Designing a nanobody against a PqqD family protein

The nanobody covers a patch of strands and loops, bordered by a helix, on a PqqD family protein from Bacteroidota. The target sequence may be one domain of that protein.

Target: MRILQNCKLRDIAGEKMLIVKSNGKLDFTKVVLMNSSAQLLYNELKDKSFTSADAAALLVNSYGIDAADAVRDSSNWLESMTKAGLITE

Starting nanobody: QVQLVESGGGLVQAGGSLRLSCAASGSPISKLIVGWYRQAPGKQRDFLAVIFPSGSTFYADSVKGRFTISRDNAKNTAYLQMNSLKVEDTAVYYCAAKDYNEVEMSYWGQGTQVTVSS

Residues are numbered sequentially along each chain, without an antibody numbering scheme. All structures and binding changes here are computed, not measured. Each trial mutates the nanobody and is compared with the parent sequence, meaning the best design so far.

At the start, the binder's CDR2 loop rests on target Ile12, Met17 and Phe28. Its CDR3 loop follows target Thr29 to Leu33 and reaches the helix at Lys83.

1. Are Ser54Asn and Phe58Leu expected to increase affinity for the target? Prediction: No, a decrease is expected. In CDR2, Phe58 lies against target Ile12 and Phe28, while Ser54 only grazes target Glu15. The variant cannot be placed reliably. Leucine may cover this hydrophobic patch less well than a ring, though the two mutations are not tested separately.

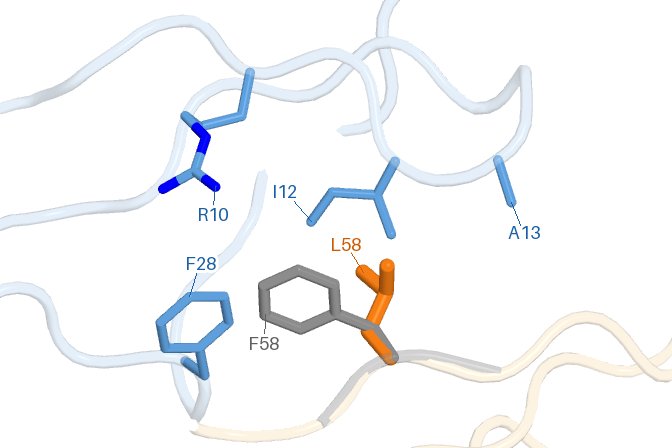
Phe58Leu, overlaid on the parent's pose near target Ile12 and Phe28, with the old side chain gray, the new one orange and target residues blue. In every panel, a dashed line is a polar contact in that particular model; the discussion ignores those that don't recur across predictions.

2. Do Thr57Ile, Glu102Ala and Met105Lys leave binding unchanged? Prediction: No, binding goes up. CDR3 gives up the Glu102 salt bridge to target Lys83 and the Met105 contacts with target Thr29, while Ile57 stays peripheral. The pose shifts, bringing binder Val50 and Phe52 onto target Phe28, and framework Phe47 onto target Leu26. This hydrophobic packing may outweigh the lost bonds. The variant becomes the parent sequence.

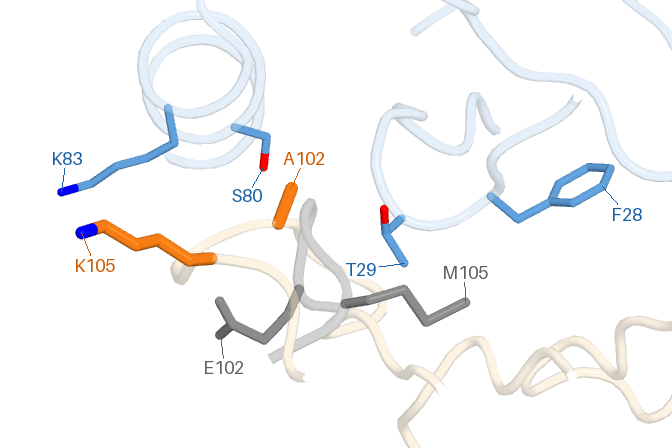
Glu102Ala and Met105Lys near target Thr29 and Lys83.

3. Do Pro53Asp, Phe58Tyr and Glu104Asn raise, lower or preserve binding? Prediction: They lower it sharply. In the parent, Pro53 brushes target Leu33, Phe58 covers target Ile12 and Phe28, and Glu104 has no lasting partner. No dependable complex emerges, and these contacts do not explain why.

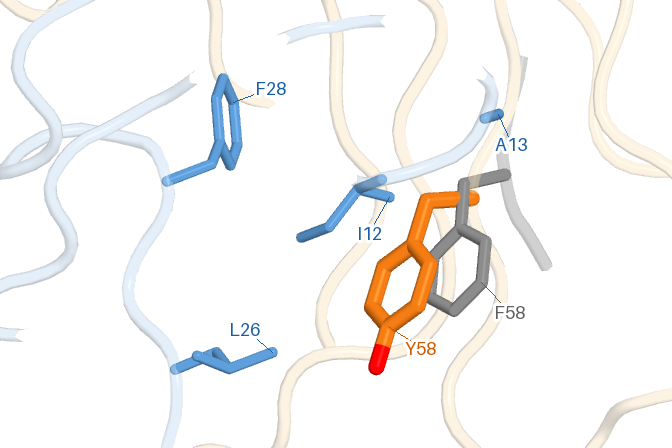
Phe58Tyr near target Ile12 and Phe28.

4. Should Phe58Tyr, Tyr100Arg and Asn101Asp increase affinity? Prediction: No, essentially no change is expected. Tyr58 keeps the ring contacts with target Ile12 and Phe28, and Arg100 lies on target Leu33 as tyrosine did. Position 101 loses its hydrogen bond to the backbone of target Ser80, while binder Lys98 gains one to that of target Val31, perhaps an even exchange. The parent sequence stays.

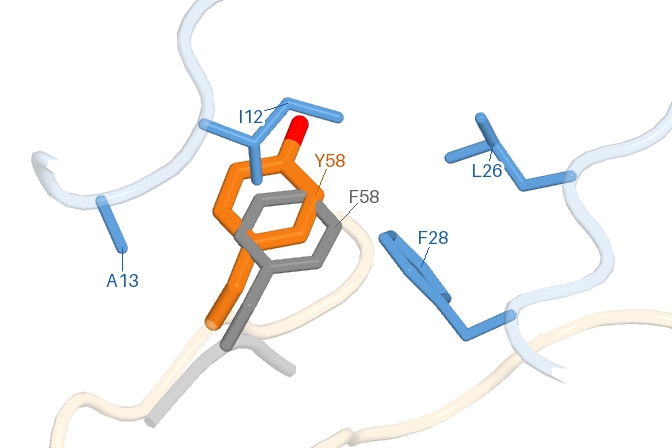
Phe58Tyr with target Ile12, Leu26 and Phe28.

5. Is binding unchanged by Ile33Met, Val50Met, Tyr100Leu and Ser106Thr? Prediction: No, it falls steeply. All of these positions touch the target in the parent: Ile33 in CDR1 and Tyr100 meet target Leu33, Val50 meets target Phe28, and Ser106 meets target Thr29. The variant has no trustworthy binding arrangement, possibly because so much packing is reshaped at once.

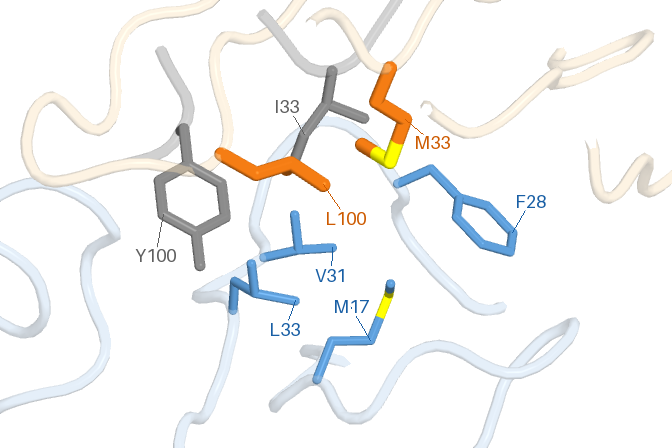
Ile33Met and Tyr100Leu around target Val31 and Leu33.

6. Do Pro53Asp, Phe58Tyr, Lys98Arg and Tyr100Arg raise, lower or preserve binding? Prediction: They raise it. Lys98 simply lay against target Thr29, whereas Arg98 also hydrogen-bonds to the backbone of target Phe28, Thr29 and Val31. Arginine's broad tip is well suited to bridging backbone oxygens. Arg100 stays on target Leu33 and adds a salt bridge to target Glu15, Tyr58 keeps its packing, and Asp53 makes no stable contact. The arginines plausibly drive the gain, though neither is isolated. All four mutations enter the parent sequence.

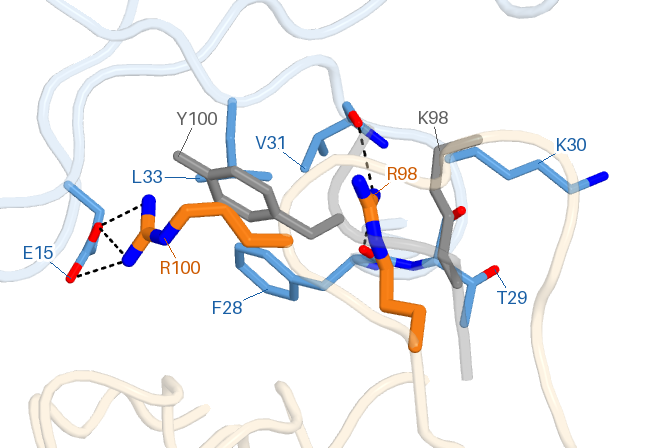
Lys98Arg and Tyr100Arg with target Glu15, Phe28, Thr29, Val31 and Leu33.

7. Are Ile57Thr, Asp99Gly, Arg100Tyr and Lys105Ser expected to increase affinity? Prediction: No, a large decrease is expected. Tyr100 still reaches target Leu33 but cannot form the salt bridge to target Glu15. The other mutated positions have little or no contact before or after, although glycine could loosen CDR3. Binder Arg98 also loses its bond to the backbone of target Phe28.

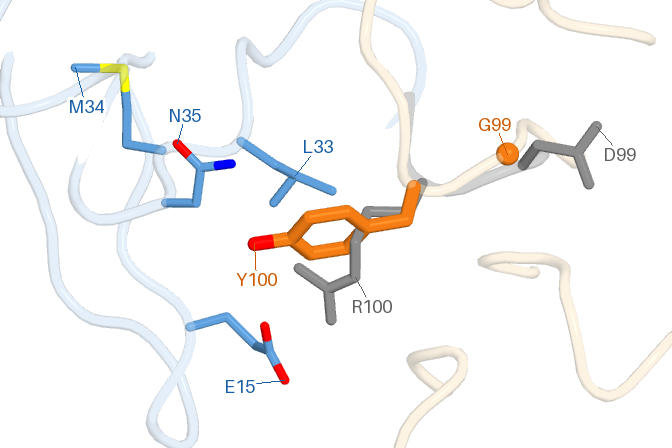
Arg100Tyr and Asp99Gly near target Glu15 and Leu33.

8. Do Val50Thr and Phe52Tyr leave binding unchanged? Prediction: No, it drops a long way. Both parent residues press on target Phe28, and Phe52 also lies against target Glu15 and Met17. Each mutation introduces a hydroxyl, which may be costly to bury in this largely nonpolar spot. The variant's position on the target is uncertain.

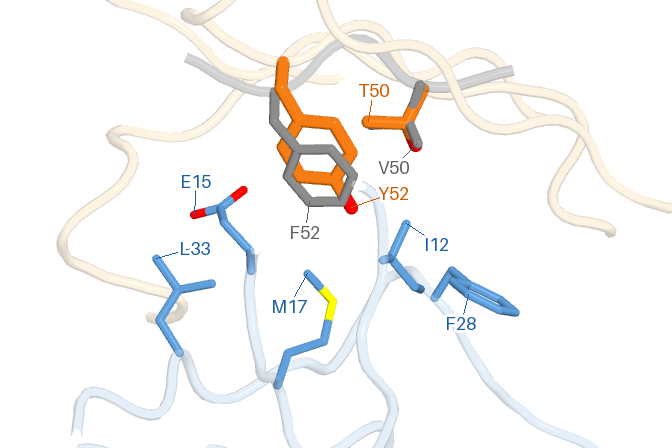
Phe52Tyr and Val50Thr near target Glu15, Met17 and Phe28.

9. Do Ile33Met and Arg100Lys raise, lower or preserve binding? Prediction: They lower it greatly. Met33 keeps target Leu33 and also reaches target Phe28, but binder Arg98 loses its bond to the Phe28 backbone. Lys100 stays on target Leu33 without the salt bridge to target Glu15, suggesting that positive charge alone does not secure that pairing.

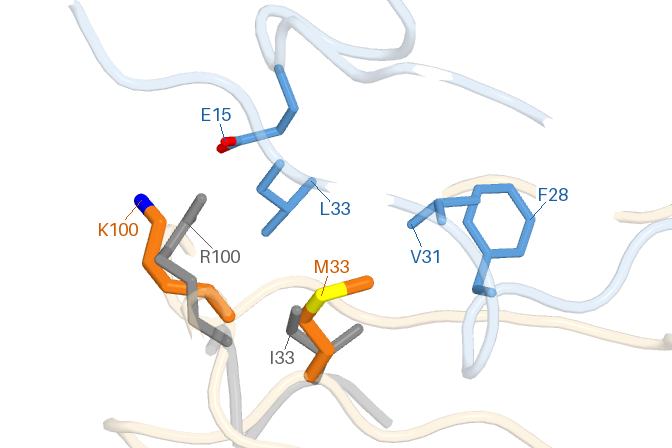
Arg100Lys and Ile33Met near target Glu15, Phe28 and Leu33.

10. Should Ile33Leu, Arg98Trp and Ser106Leu increase affinity? Prediction: No, a large decrease is expected. The parent's Ile33 touches target Leu33, while Arg98 and Ser106 both meet target Thr29. Tryptophan cannot reproduce arginine's network of backbone hydrogen bonds, and leucine may crowd Thr29. These remain inferences, since no reliable pose is found.

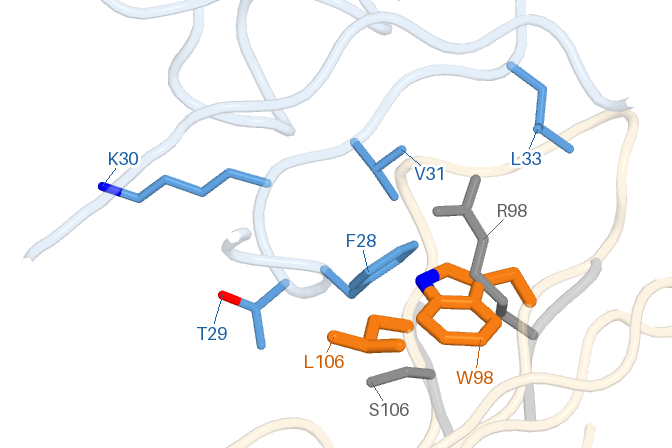
Arg98Trp and Ser106Leu beside target Phe28 to Val31.

11. Is binding unchanged by Ile57Tyr, Arg98Gly, Glu104Lys and Ser106Gly? Prediction: No, it goes down. Gly98 loses all of arginine's contacts with the target loop, and Gly106 scarcely reaches target Thr29. Lys104 lies against target Lys83 and Ala84 but lacks the salt bridge that Glu104 makes to Lys83 in this parent. Tyr57 remains marginal. The weaker hold on the loop is a likely contributor.

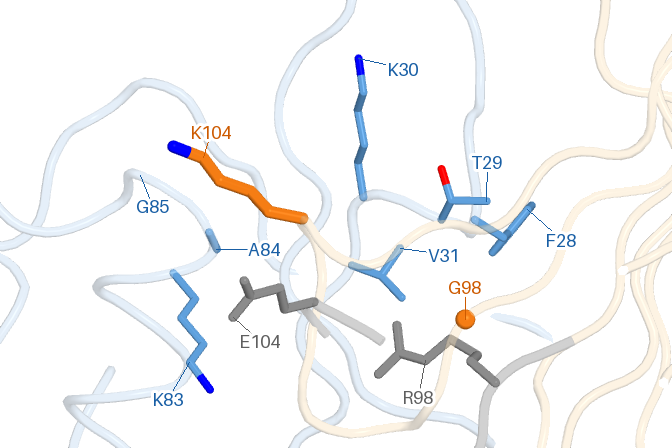
Arg98Gly and Glu104Lys near target Thr29, Val31 and Lys83.

12. Do Arg100Lys, Asn101Asp and Ser106Gly raise, lower or preserve binding? Prediction: They lower it. Lysine again fails to pair with target Glu15, and here it only skims target Leu33. Gly106 loses most of the contact with target Thr29, and position 101 loses a faint one with target Ser80. A new hydrogen bond from binder Ser56 to target Glu15 apparently does not compensate.

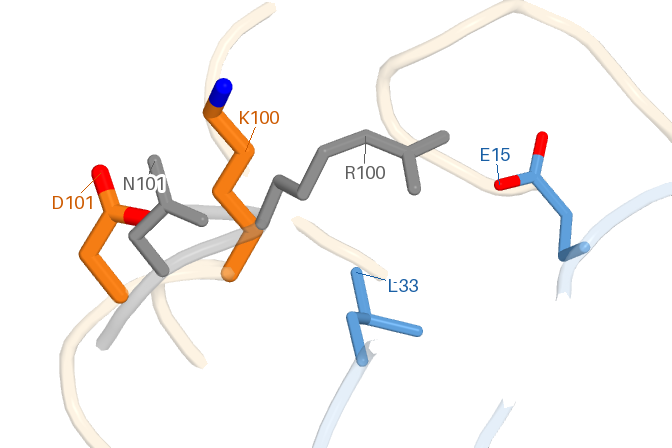
Arg100Lys and Asn101Asp with target Glu15 and Leu33.

13. Are Phe52Ile and Val103Pro expected to increase affinity? Prediction: No, a steep decline is expected. Phe52 spans target Glu15, Met17 and Phe28, and Val103 sits against target Lys30 and Ala84. Isoleucine lacks the ring's flat face, and proline restricts the CDR3 backbone. Either could explain why the variant has no convincing placement.

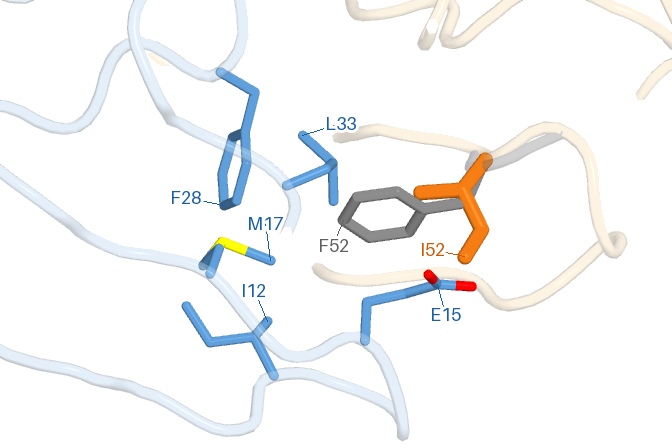
Phe52Ile, overlaid on the parent's pose near target Met17 and Phe28.

14. Do Phe52Leu, Ser54Ile, Ser56Thr and Arg100Ser leave binding unchanged? Prediction: No, it goes far down. In the parent, Phe52, Ser54 and Arg100 all meet target Glu15, and Ser56 bonds to the backbone of target Ala13. The mutations remove the ring, a hydrogen-bonding hydroxyl and the positive charge from around Glu15, probably leaving it poorly partnered. The complex cannot be modelled with confidence.

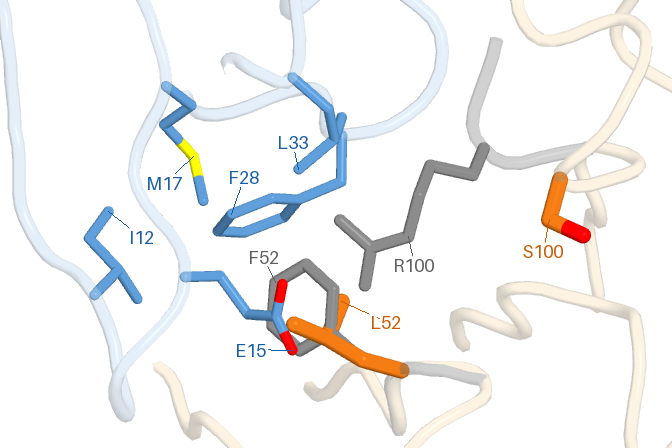
Phe52Leu and Arg100Ser, overlaid on the parent's pose near target Glu15, Met17 and Leu33.

15. Do Glu104Asn and Ser106Ala raise, lower or preserve binding? Prediction: They raise it. Position 104 trades its salt bridge with target Lys83 for a hydrogen bond to that residue's backbone. Asn104 also lies against target Lys30 and pairs backbone to backbone with target Thr29, while Ala106 keeps serine's contact with Thr29. This closer fit may outweigh binder Lys105 now approaching the like-charged target Lys83. Glu104Asn was also part of the unfavorable trial 3, so its surroundings seem to matter. Both mutations join the parent sequence.

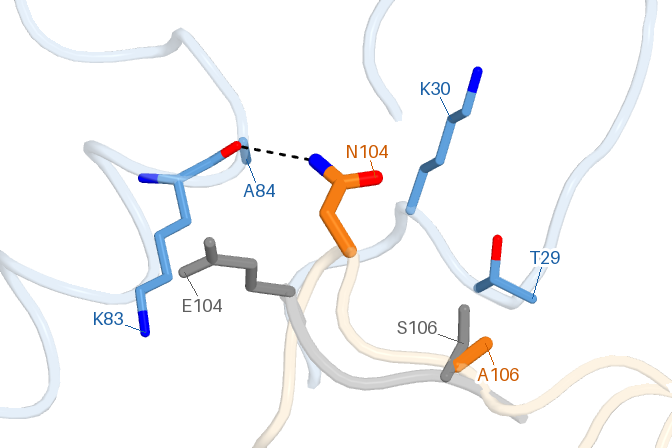
Glu104Asn and Ser106Ala with target Thr29, Lys30 and Lys83.

16. Should Val50Leu, Tyr58Trp, Val103His and Ala106Leu increase affinity? Prediction: No, a large decrease is expected. Val103 nestles among target Lys30, Val32, Ser80, Lys83 and Ala84, whereas His103 rests on target Glu79 instead. Leu106 still meets target Thr29, but Leu50 hardly reaches target Phe28, and Trp58 and Phe52 both lose it. The larger side chains appear to unseat the binder from its main hydrophobic contact.

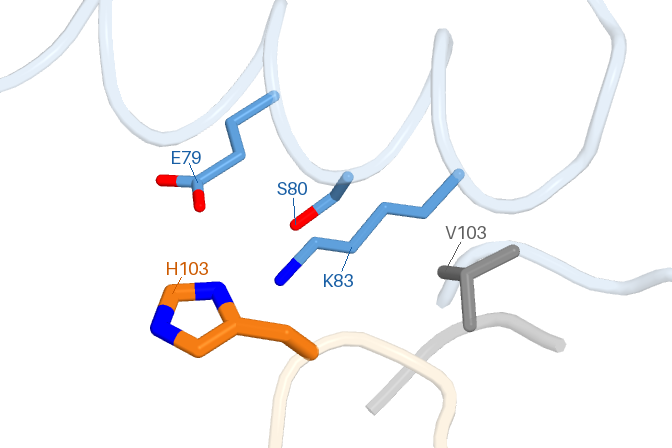
Val103His near target Glu79, Ser80 and Lys83, with the old binder overlaid on the new pose.

17. Is binding unchanged by Val50Leu, Phe52Trp, Arg98Thr and Asn104Glu? Prediction: No, it falls sharply. Val50 and Phe52 grow where they press on target Phe28. Threonine is probably too short to replace the Arg98 bonds to the target backbone, and Asn104's links to target Thr29 and Lys83 are also put at risk. With no credible pose, these effects cannot be separated.

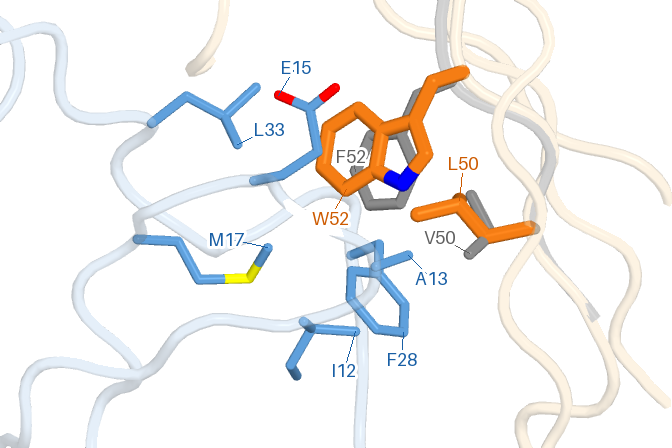
Phe52Trp and Val50Leu, overlaid on the parent's pose near target Met17 and Phe28.

18. Do Phe52Asp and Ile57Trp raise, lower or preserve binding? Prediction: They lower it greatly. Ile57 only brushes target Ala13, so the loss of Phe52 is the likelier cause. Aspartate would put a negative charge beside target Glu15 and leave target Met17 and Phe28 without the ring. The variant finds no well-defined position.

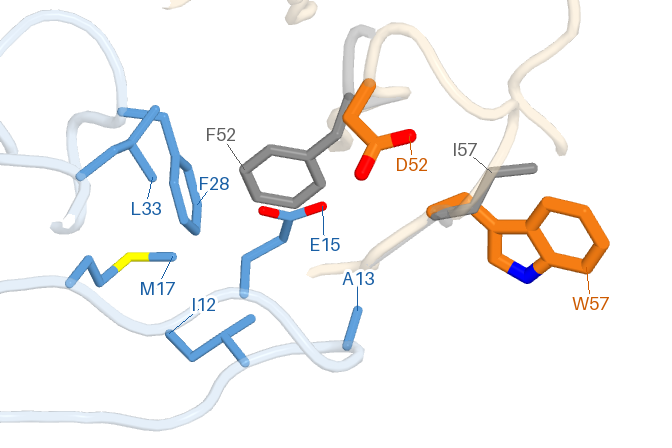
Phe52Asp and Ile57Trp, overlaid on the parent's pose near target Ala13, Glu15, Met17 and Phe28.

19. Are Arg98Lys and Lys105Arg expected to increase affinity? Prediction: No, a decrease is expected. Lys98 still lies on target Thr29 but lacks arginine's bonds to the backbone of target Phe28 and Val31. Binder Asn104 also lets go of target Thr29 and Lys30. Arg105 is clear of target Lys83, but any relief from repulsion seems too small to compensate.

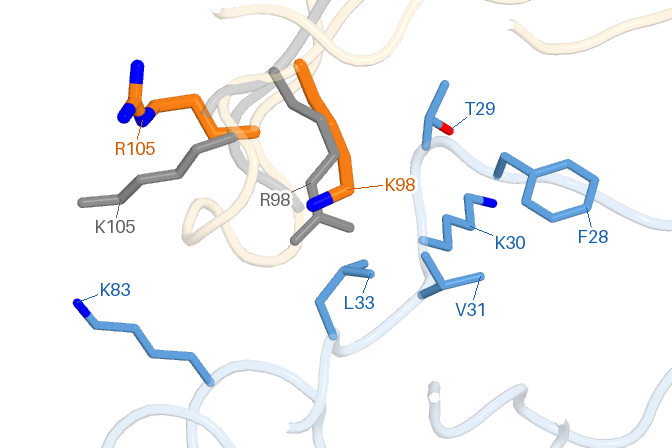
Arg98Lys and Lys105Arg near target Phe28, Thr29, Val31 and Lys83.

The best design is the one from trial 15, which has a confidently modelled interface and is predicted to bind far better than the start. It carries Pro53Asp, Thr57Ile, Phe58Tyr, Lys98Arg, Tyr100Arg, Glu102Ala, Glu104Asn, Met105Lys and Ser106Ala.

Final nanobody: QVQLVESGGGLVQAGGSLRLSCAASGSPISKLIVGWYRQAPGKQRDFLAVIFDSGSIYYADSVKGRFTISRDNAKNTAYLQMNSLKVEDTAVYYCAARDRNAVNKAYWGQGTQVTVSS

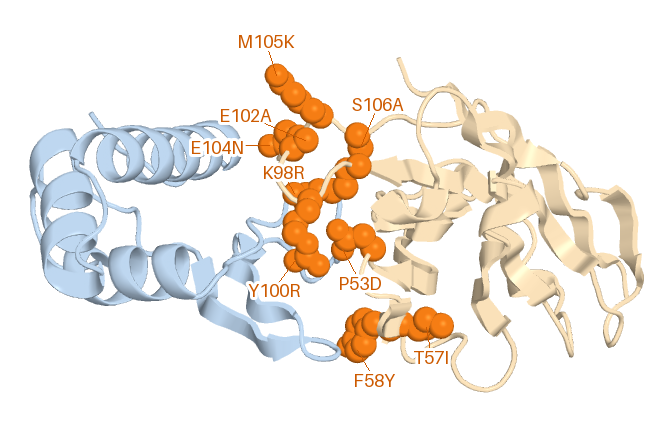
The whole final complex, with the target pale blue, the binder pale orange and side chains that differ from the start as orange spheres.

What does this target want from a binder? Mutations always come in groups here, so each preference is an inference. The predictions favor a hydrophobic cradle for target Phe28, made of binder Phe47, a compact Val50, Phe52, and phenylalanine or tyrosine at 58. They favor arginine at 98 to bond to the target loop's backbone, and arginine at 100 to pair with target Glu15 while joining binder Ile33 on target Leu33. Toward the helix, they favor valine at 103 and asparagine at 104, together with a small alanine at 106 against target Thr29.

The predictions argue against replacing Phe52, adding bulk at 50 or 103, swapping either arginine for lysine, and putting glycine or leucine at 106. Salt bridges to target Lys83 appear expendable when the fit around target Phe28 and Thr29 improves.